# Designing a minibinder against a Pseudomonas DUF1652 protein

The target is a DUF1652 domain-containing protein from Pseudomonas, and the sequence used may be just one domain of it.

Target sequence: MIFPAACARLQNHFAPLGFEGVLSSPTSMTARVYDPQSGENLVVITCIPCGTTLSEDDVMIIAHAIEIELEVLEFRAQRTTDSNAG

Starting binder, 68 residues: SRERLKRILEYFLWFIRWRADSVSEEELKDYVYVFALKFGEGEEREELEAIFLLILRFVLRERRRRRQ

Structure prediction before any mutation:
């Protein structure tokens, strides 16, 4: 599928969260997931390997990568806020 | 199963190769933990984490060679 169609799939995947994707080069994208209720950016991820055409698997791999970033941020916030007394 | 584990390992390798160029080694260890939690089932999680750490070390050696 072409990149705009892949972004539509990713937007649907992350709903009700907001999603924006742009090609920063012919071989990389920048993705942004945001909370539409608060307007807060949840993640902004640059340099994701991506072509101008994507397979279904490519889209799901990117979706999982973004989910991992969200989960890592949550994991770190819990560790650094509560248990790190320094 | 073997095919499920193969897909998870291929996905991890793709992800970490891309992230190793832009993220510190300490930060990459957090990704190993979260990956194992997300994709591991029960007793597999510890085994996956160990395998992911081996893959991470391989990728970091490749990064060092490319940057020299």
């Amino acid at each position: 599928m072409i990149f705009p169609a892949a972004c539509a799939r990713l937007q649907n995947h992350f709903a009700p969260l907001g999603f924006e994707g742009v090609l920063s080069s012919p071989t990389s994208m920048t993705a942004r997931v945001y909370d539409p209720q608060s307007g807060e950016n949840l993640v902004v991820i640059t340099c994701i390997p991506c072509g101008t055409t994507l397979s279904e698997d490519d889209v799901m791999i990117i979706a999982h990568a973004i989910e991992i970033e969200l989960e890592v941020l949550e994991f770190r916030a819990q560790r650094t806020t509560d248990s790190n007394a320094g | 199963s073997r095919e499920r584990l193969k897909r998870i390992l291929e996905y991890f390798l793709w992800f970490i190769r891309w992230r190793a160029d832009s993220v510190s080694e300490e930060e990459l260890k957090d990704y190993v933990y979260v990956f194992a939690l997300k994709f591991g089932e029960g007793e597999e999680r510890e085994e996956l984490e160990a395998i992911f750490l081996l893959i991470l070390r391989f990728v970091l050696r490749e990064r060092r060679r490319r940057r020299q």

The site combines a strand, target I45 to P49, with a helical surface from I61 to R79. There, hydrophobic I61, A65, I68, V72 and F75 lie among charged E67, E69, E71, R76 and R79. The binder meets this site with its first two helices.

All structures and binding outcomes here are computed, and none is measured. Each mutant is made from, and compared with, the best design so far, called the working design.

## Mutant 1

R to F at position 19, D to S at position 30 and F to S at position 35 together rank far worse. The binder's R19 forms a salt bridge with target E69, D30 pairs with target R76 and R79, and F35 rests on target I68. The mutant has no reliable pose, plausibly from losing both charge pairing and hydrophobic cover.

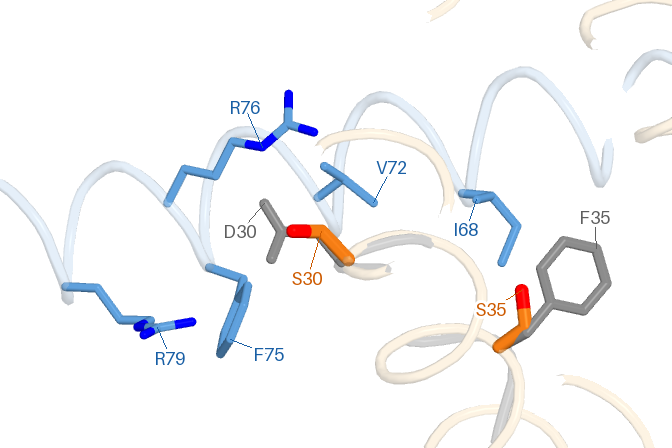
D to S at 30 and F to S at 35, overlaid on the earlier pose near target I68, F75, R76 and R79, with old side chains gray, new ones orange and target residues blue. In every panel, a dashed line is a polar contact in that particular model; the text counts only contacts that most of the models share.

## Mutant 2

With Y to F at position 11, predicted binding is stronger. This first-helix ring keeps target I61 and H64 and now also reaches A65. Dropping the hydroxyl probably suits that largely nonpolar patch. This becomes the working design.

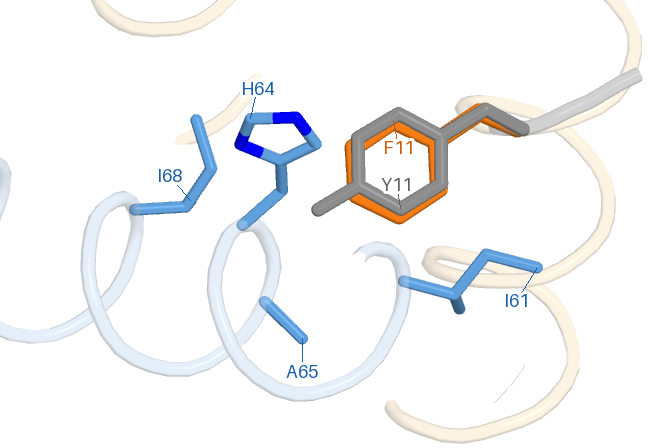
Y to F at 11, with target I61, H64, A65 and I68.

## Mutant 3

Pairing F to H at position 15 with L to R at position 37 comes out ahead in the prediction. Like the phenylalanine, binder H15 covers target A65 and I68, but it adds a hydrogen bond to E69. Binder R37 only grazes target E71, E74 and F75, where leucine made no lasting contact.

Histidine seems suited to a border between nonpolar and acidic surface, though the credit cannot be divided. Both replacements are kept.

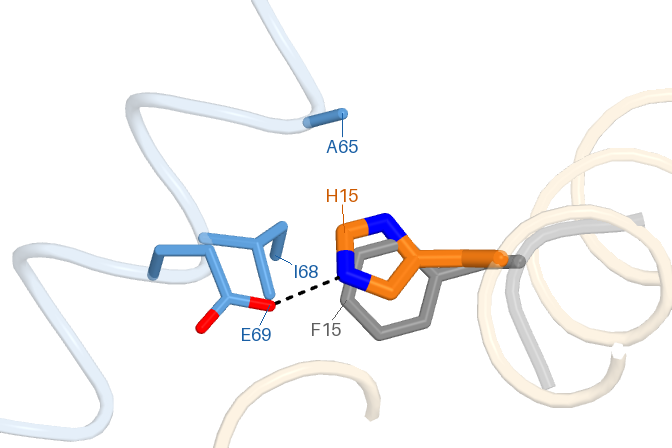
F to H at 15, with target A65, I68 and E69.

## Mutant 4

W to L at position 14 ranks worse. The tryptophan spans target P49, I61 and A65, linking strand and helix, while leucine just brushes I61. It is probably too small to fill that space, and the binder keeps W14.

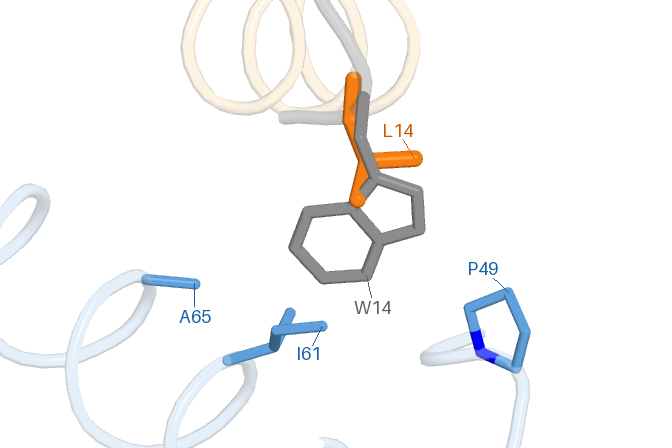
W to L at 14, with target P49, I61 and A65.

## Mutant 5

Predicted binding is far weaker with F to V at position 11, Y to F at position 31 and Y to G at position 33. No dependable pose emerges. The replacements remove the ring against target I61 and H64, the hydroxyl that can bond to target E69, and the side chain on target F75. Any of these losses could contribute.

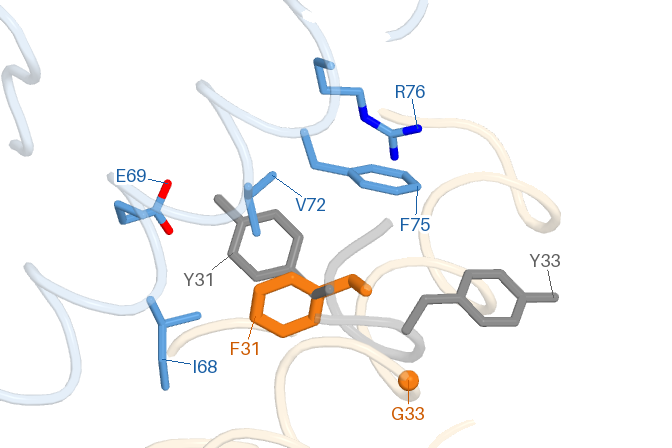
Y to F at 31 and Y to G at 33, with target I68, E69, V72 and F75.

## Mutant 6

F to Y at position 11, E to A at position 27 and F to Y at position 35 leave the ranking about level. Binder Y11 loses touch with target A65 and I68, while Y35 still meets target I68. Binder A27 retains the backbone hydrogen bond to target R76, which needs no glutamate side chain. Small effects may cancel here, and the working design stands.

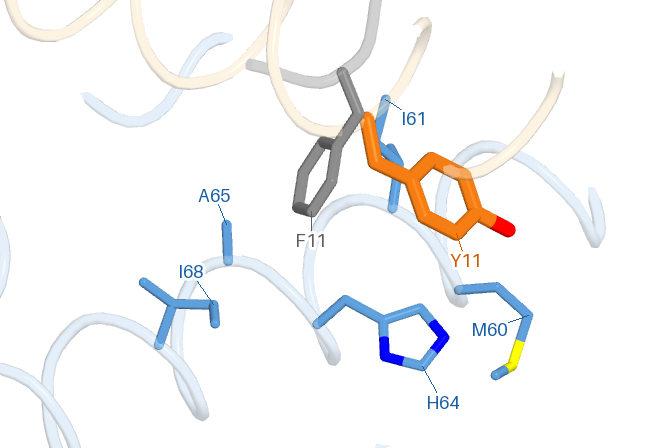
F to Y at 11, with target I61, H64, A65 and I68.

## Mutant 7

Combining Y to N at position 31 with V to R at position 34 falls far behind in the prediction. In the working design, these second-helix residues together cover target I68, V72 and F75. A short amide and a long, charged side chain probably fit that hydrophobic surface poorly, and the mutant cannot be placed with confidence.

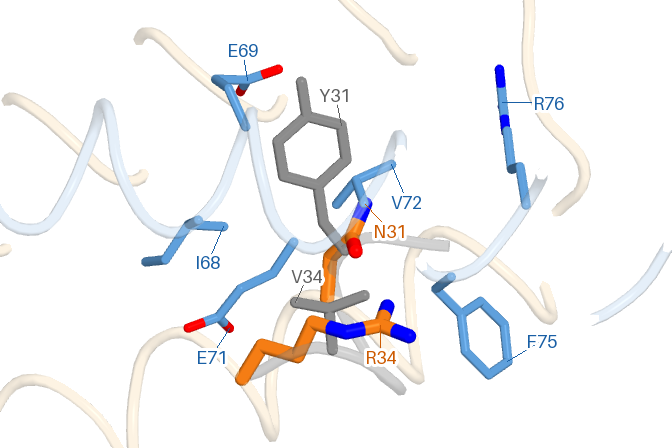
Y to N at 31 and V to R at 34, with target I68, E69, E71, V72 and F75.

## Mutant 8

F to A at position 11, Y to V at position 31 and V to N at position 34 rank far worse. The pose is again uncertain. Both helices give up an aromatic ring that touches target I68, and a polar amide replaces the valine facing target V72, so lost hydrophobic packing is a likely cause.

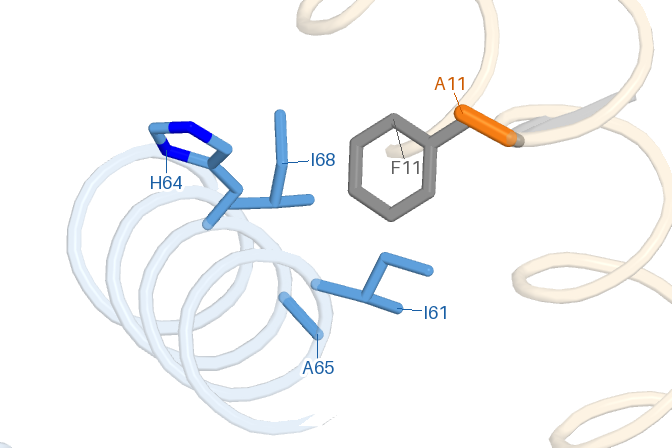
F to A at 11, overlaid on the earlier pose near target I61, H64, A65 and I68.

## Mutant 9

H to Y at position 15 makes predicted binding far weaker. Yet tyrosine preserves the contacts with target A65, I68 and E69, and even adds a hydrogen bond to the A65 backbone. Binder R19 stops packing against target E69, but the contacts do not explain so large a drop. An extra hydrogen bond is no guarantee of improvement.

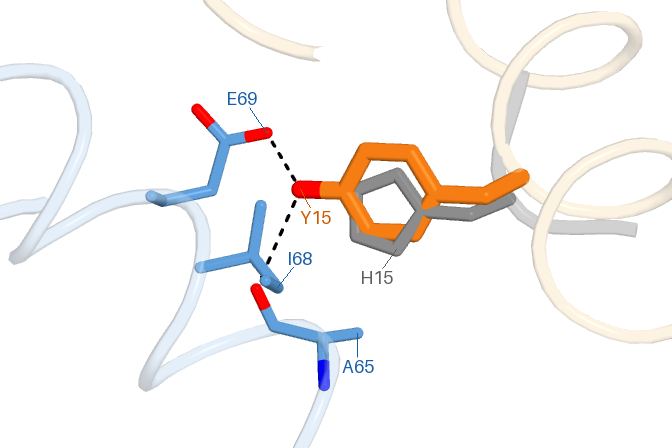
H to Y at 15, with target A65, I68 and E69.

## Mutant 10

The mutant with W to T at position 18, Y to L at position 33 and K to N at position 38 ranks far worse. It has no trustworthy pose. Binder W18 normally lies across target I45, C47, I48 and P49, an area threonine is unlikely to cover. Asparagine also lacks the charge that pairs binder K38 with target E67 and E71.

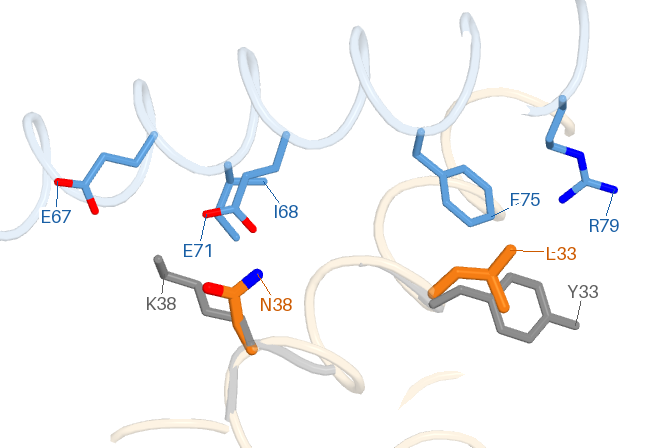
Y to L at 33 and K to N at 38, overlaid on the earlier pose near target E67, E71 and F75.

## Mutant 11

D to E at position 21 and K to R at position 38 come out ahead in the prediction. Position 21 has no steady partner on the target either way. Binder R38, like the lysine, bridges target E67 and E71 and leans on I68. Arginine's broad charged group may serve the acids better, but neither replacement is tested alone. Both join the working design.

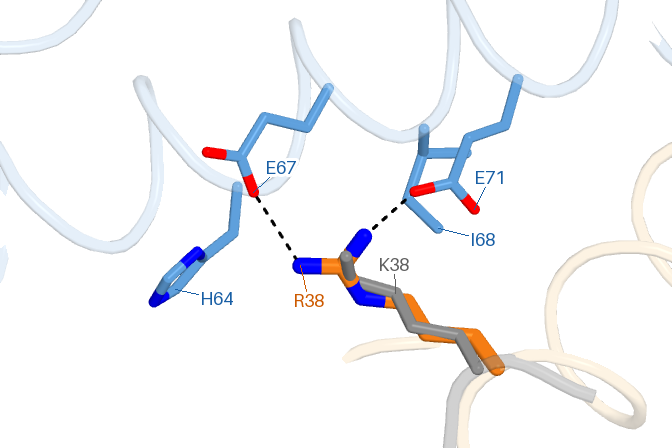
K to R at 38, with target E67, I68 and E71.

## Mutant 12

V to L at position 23, E to I at position 49 and I to E at position 51 rank better. The first lies in a binder loop and the others in its third helix, all without lasting target contact. Elsewhere, binder F11 regains a contact with target I61 that lapsed in mutant 11, and E27 stops packing against target R76. The gain has no clear interface explanation and may arise within the binder's fold. All three carry forward.

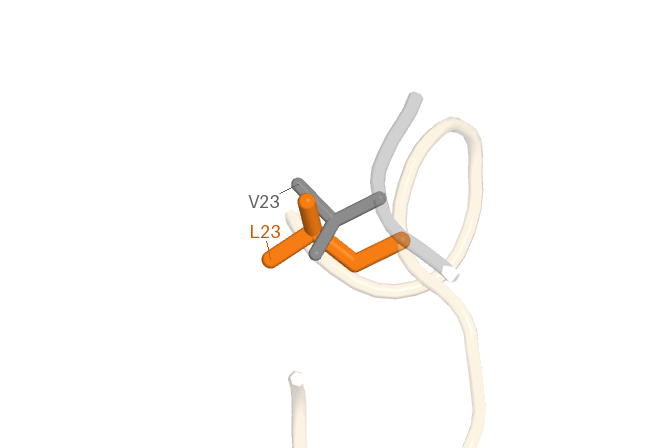
V to L at 23, with no target residue close enough to draw.

## Mutant 13

With W to M at position 18, E to L at position 27 and V to E at position 34, predicted binding is far weaker. No pose is convincing. Methionine offers the target strand no flat ring, and glutamate at 34 would put a negative charge beside target E71. Position 27 bonds to target R76 through its backbone, making it a less likely cause.

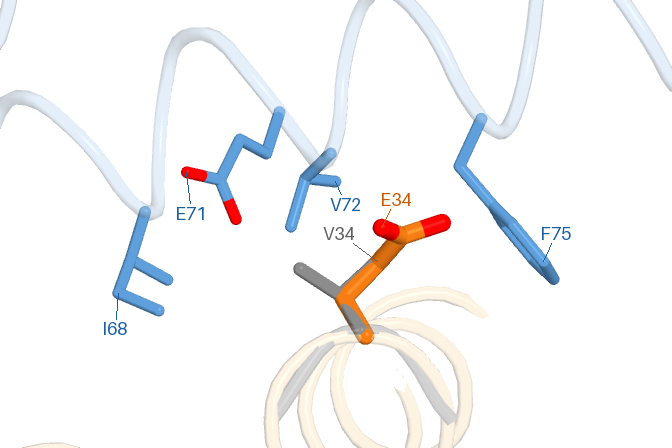
V to E at 34, overlaid on the earlier pose near target I68, E71, V72 and F75.

## Mutant 14

F to Y at position 11 plus V to L at position 34 lands far behind in the prediction. The binder shifts: Y11 hydrogen-bonds to target D58 and the P49 backbone, while L34 trades target E71, V72 and F75 for I68. Since mutant 6 accommodates Y11, the bulkier leucine is the likelier cause.

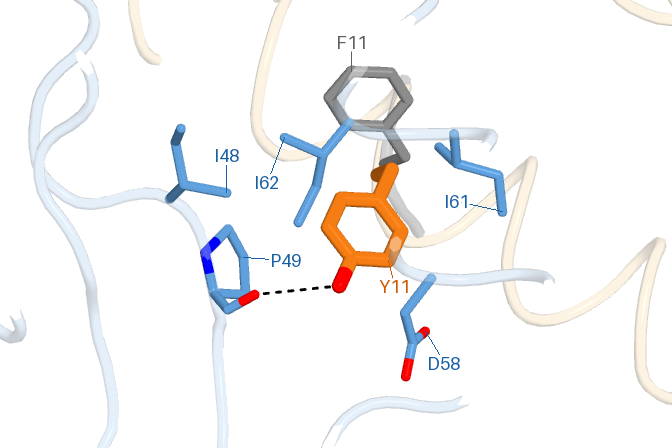
F to Y at 11, with the old binder overlaid on the new pose near target P49, D58, I61 and I62.

## Mutant 15

On its own, V to M at position 34 ranks far worse. Methionine keeps target E71 and V72, loses F75 and picks up I68. The binder shifts again, pulling its F11 off target H64 and I68. Hydrophobicity alone appears insufficient here: the space seems to need valine's compact shape.

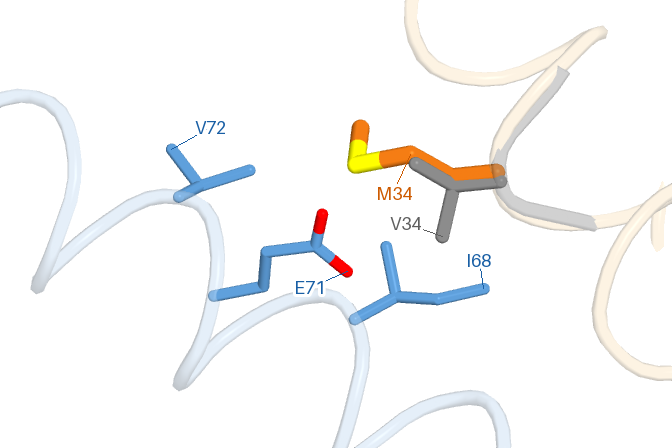
V to M at 34, with the old binder overlaid on the new pose near target I68, E71 and V72.

## Mutant 16

K to A at position 6, G to A at position 40 and E to S at position 41 leave predicted binding essentially unchanged. These first-helix and loop positions make no steady target contact before or after, which fits the result, although binder F11 loses touch with target I68. None is adopted.

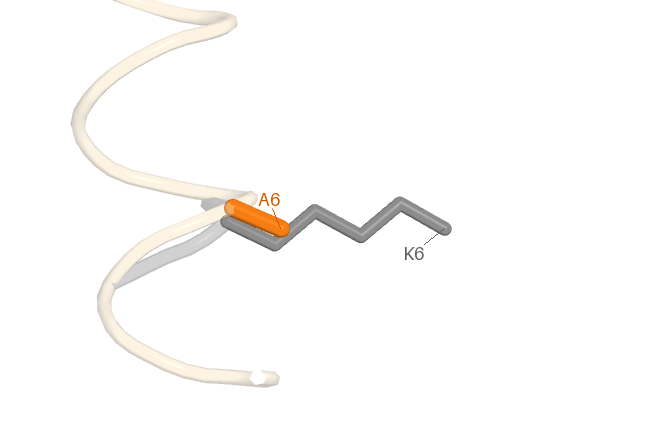
K to A at 6, with no target residue close enough to draw.

## Mutant 17

Y to L at position 33 ranks about the same. Leucine rests on target F75 as tyrosine does, so this contact apparently needs no ring. That also points to positions 18 and 38 as the likelier problems in mutant 10. The working design keeps Y33.

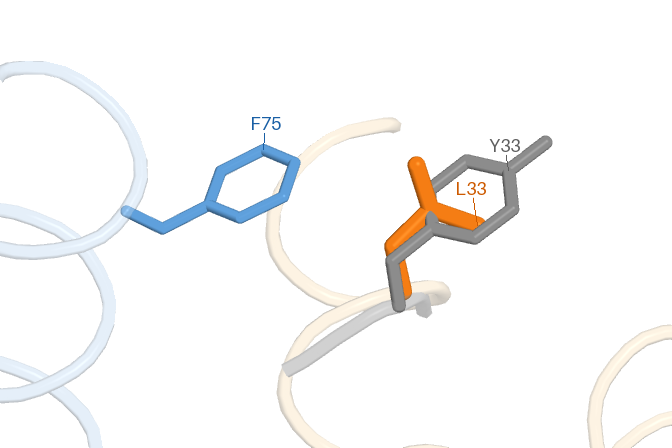
Y to L at 33, with target F75.

## What the predictions favor

The best design is mutant 12, which carries the replacements from mutants 2, 3 and 11 along with its own. It ranks far better than the start, with a confidently predicted interface.

Final sequence: SRERLKRILEFFLWHIRWRAESLSEEELKDYVYVFARRFGEGEEREELIAEFLLILRFVLRERRRRRQ

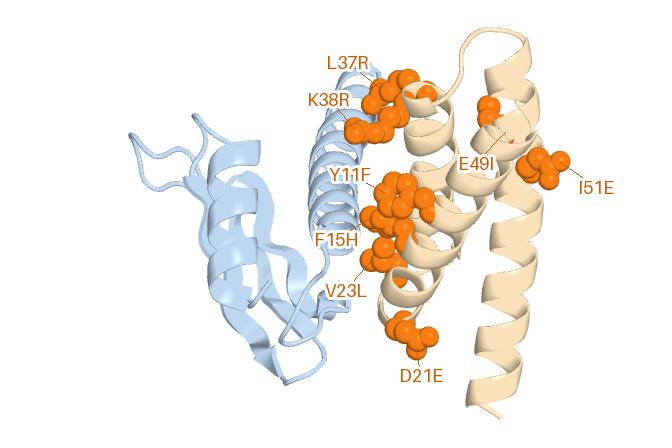
The final complex, with the target pale blue, the binder pale orange and side chains that differ from the start as orange spheres.

On the binder's first helix, the predictions favor phenylalanine at 11 against target I61, H64, A65 and I68, tryptophan at 14 between strand and helix, and histidine at 15 within reach of target E69. Binder W18 covers the strand, though it is only ever replaced alongside other residues.

On the second helix, they favor compact valine at 34 against target V72 and F75. Binder Y31 and F35 cover target I68, with Y31 also bonding to E69, while position 33 accepts tyrosine or leucine. Complementary charges surround this core: binder R19 with target E69, binder R38 with target E67 and E71, and binder D30 with target R76 and R79.

The clearest replacements to avoid are leucine at 14, tyrosine at 15 and a longer side chain at 34. Combinations that strip away the interface's aromatic rings or charge pairs also fare poorly in the prediction.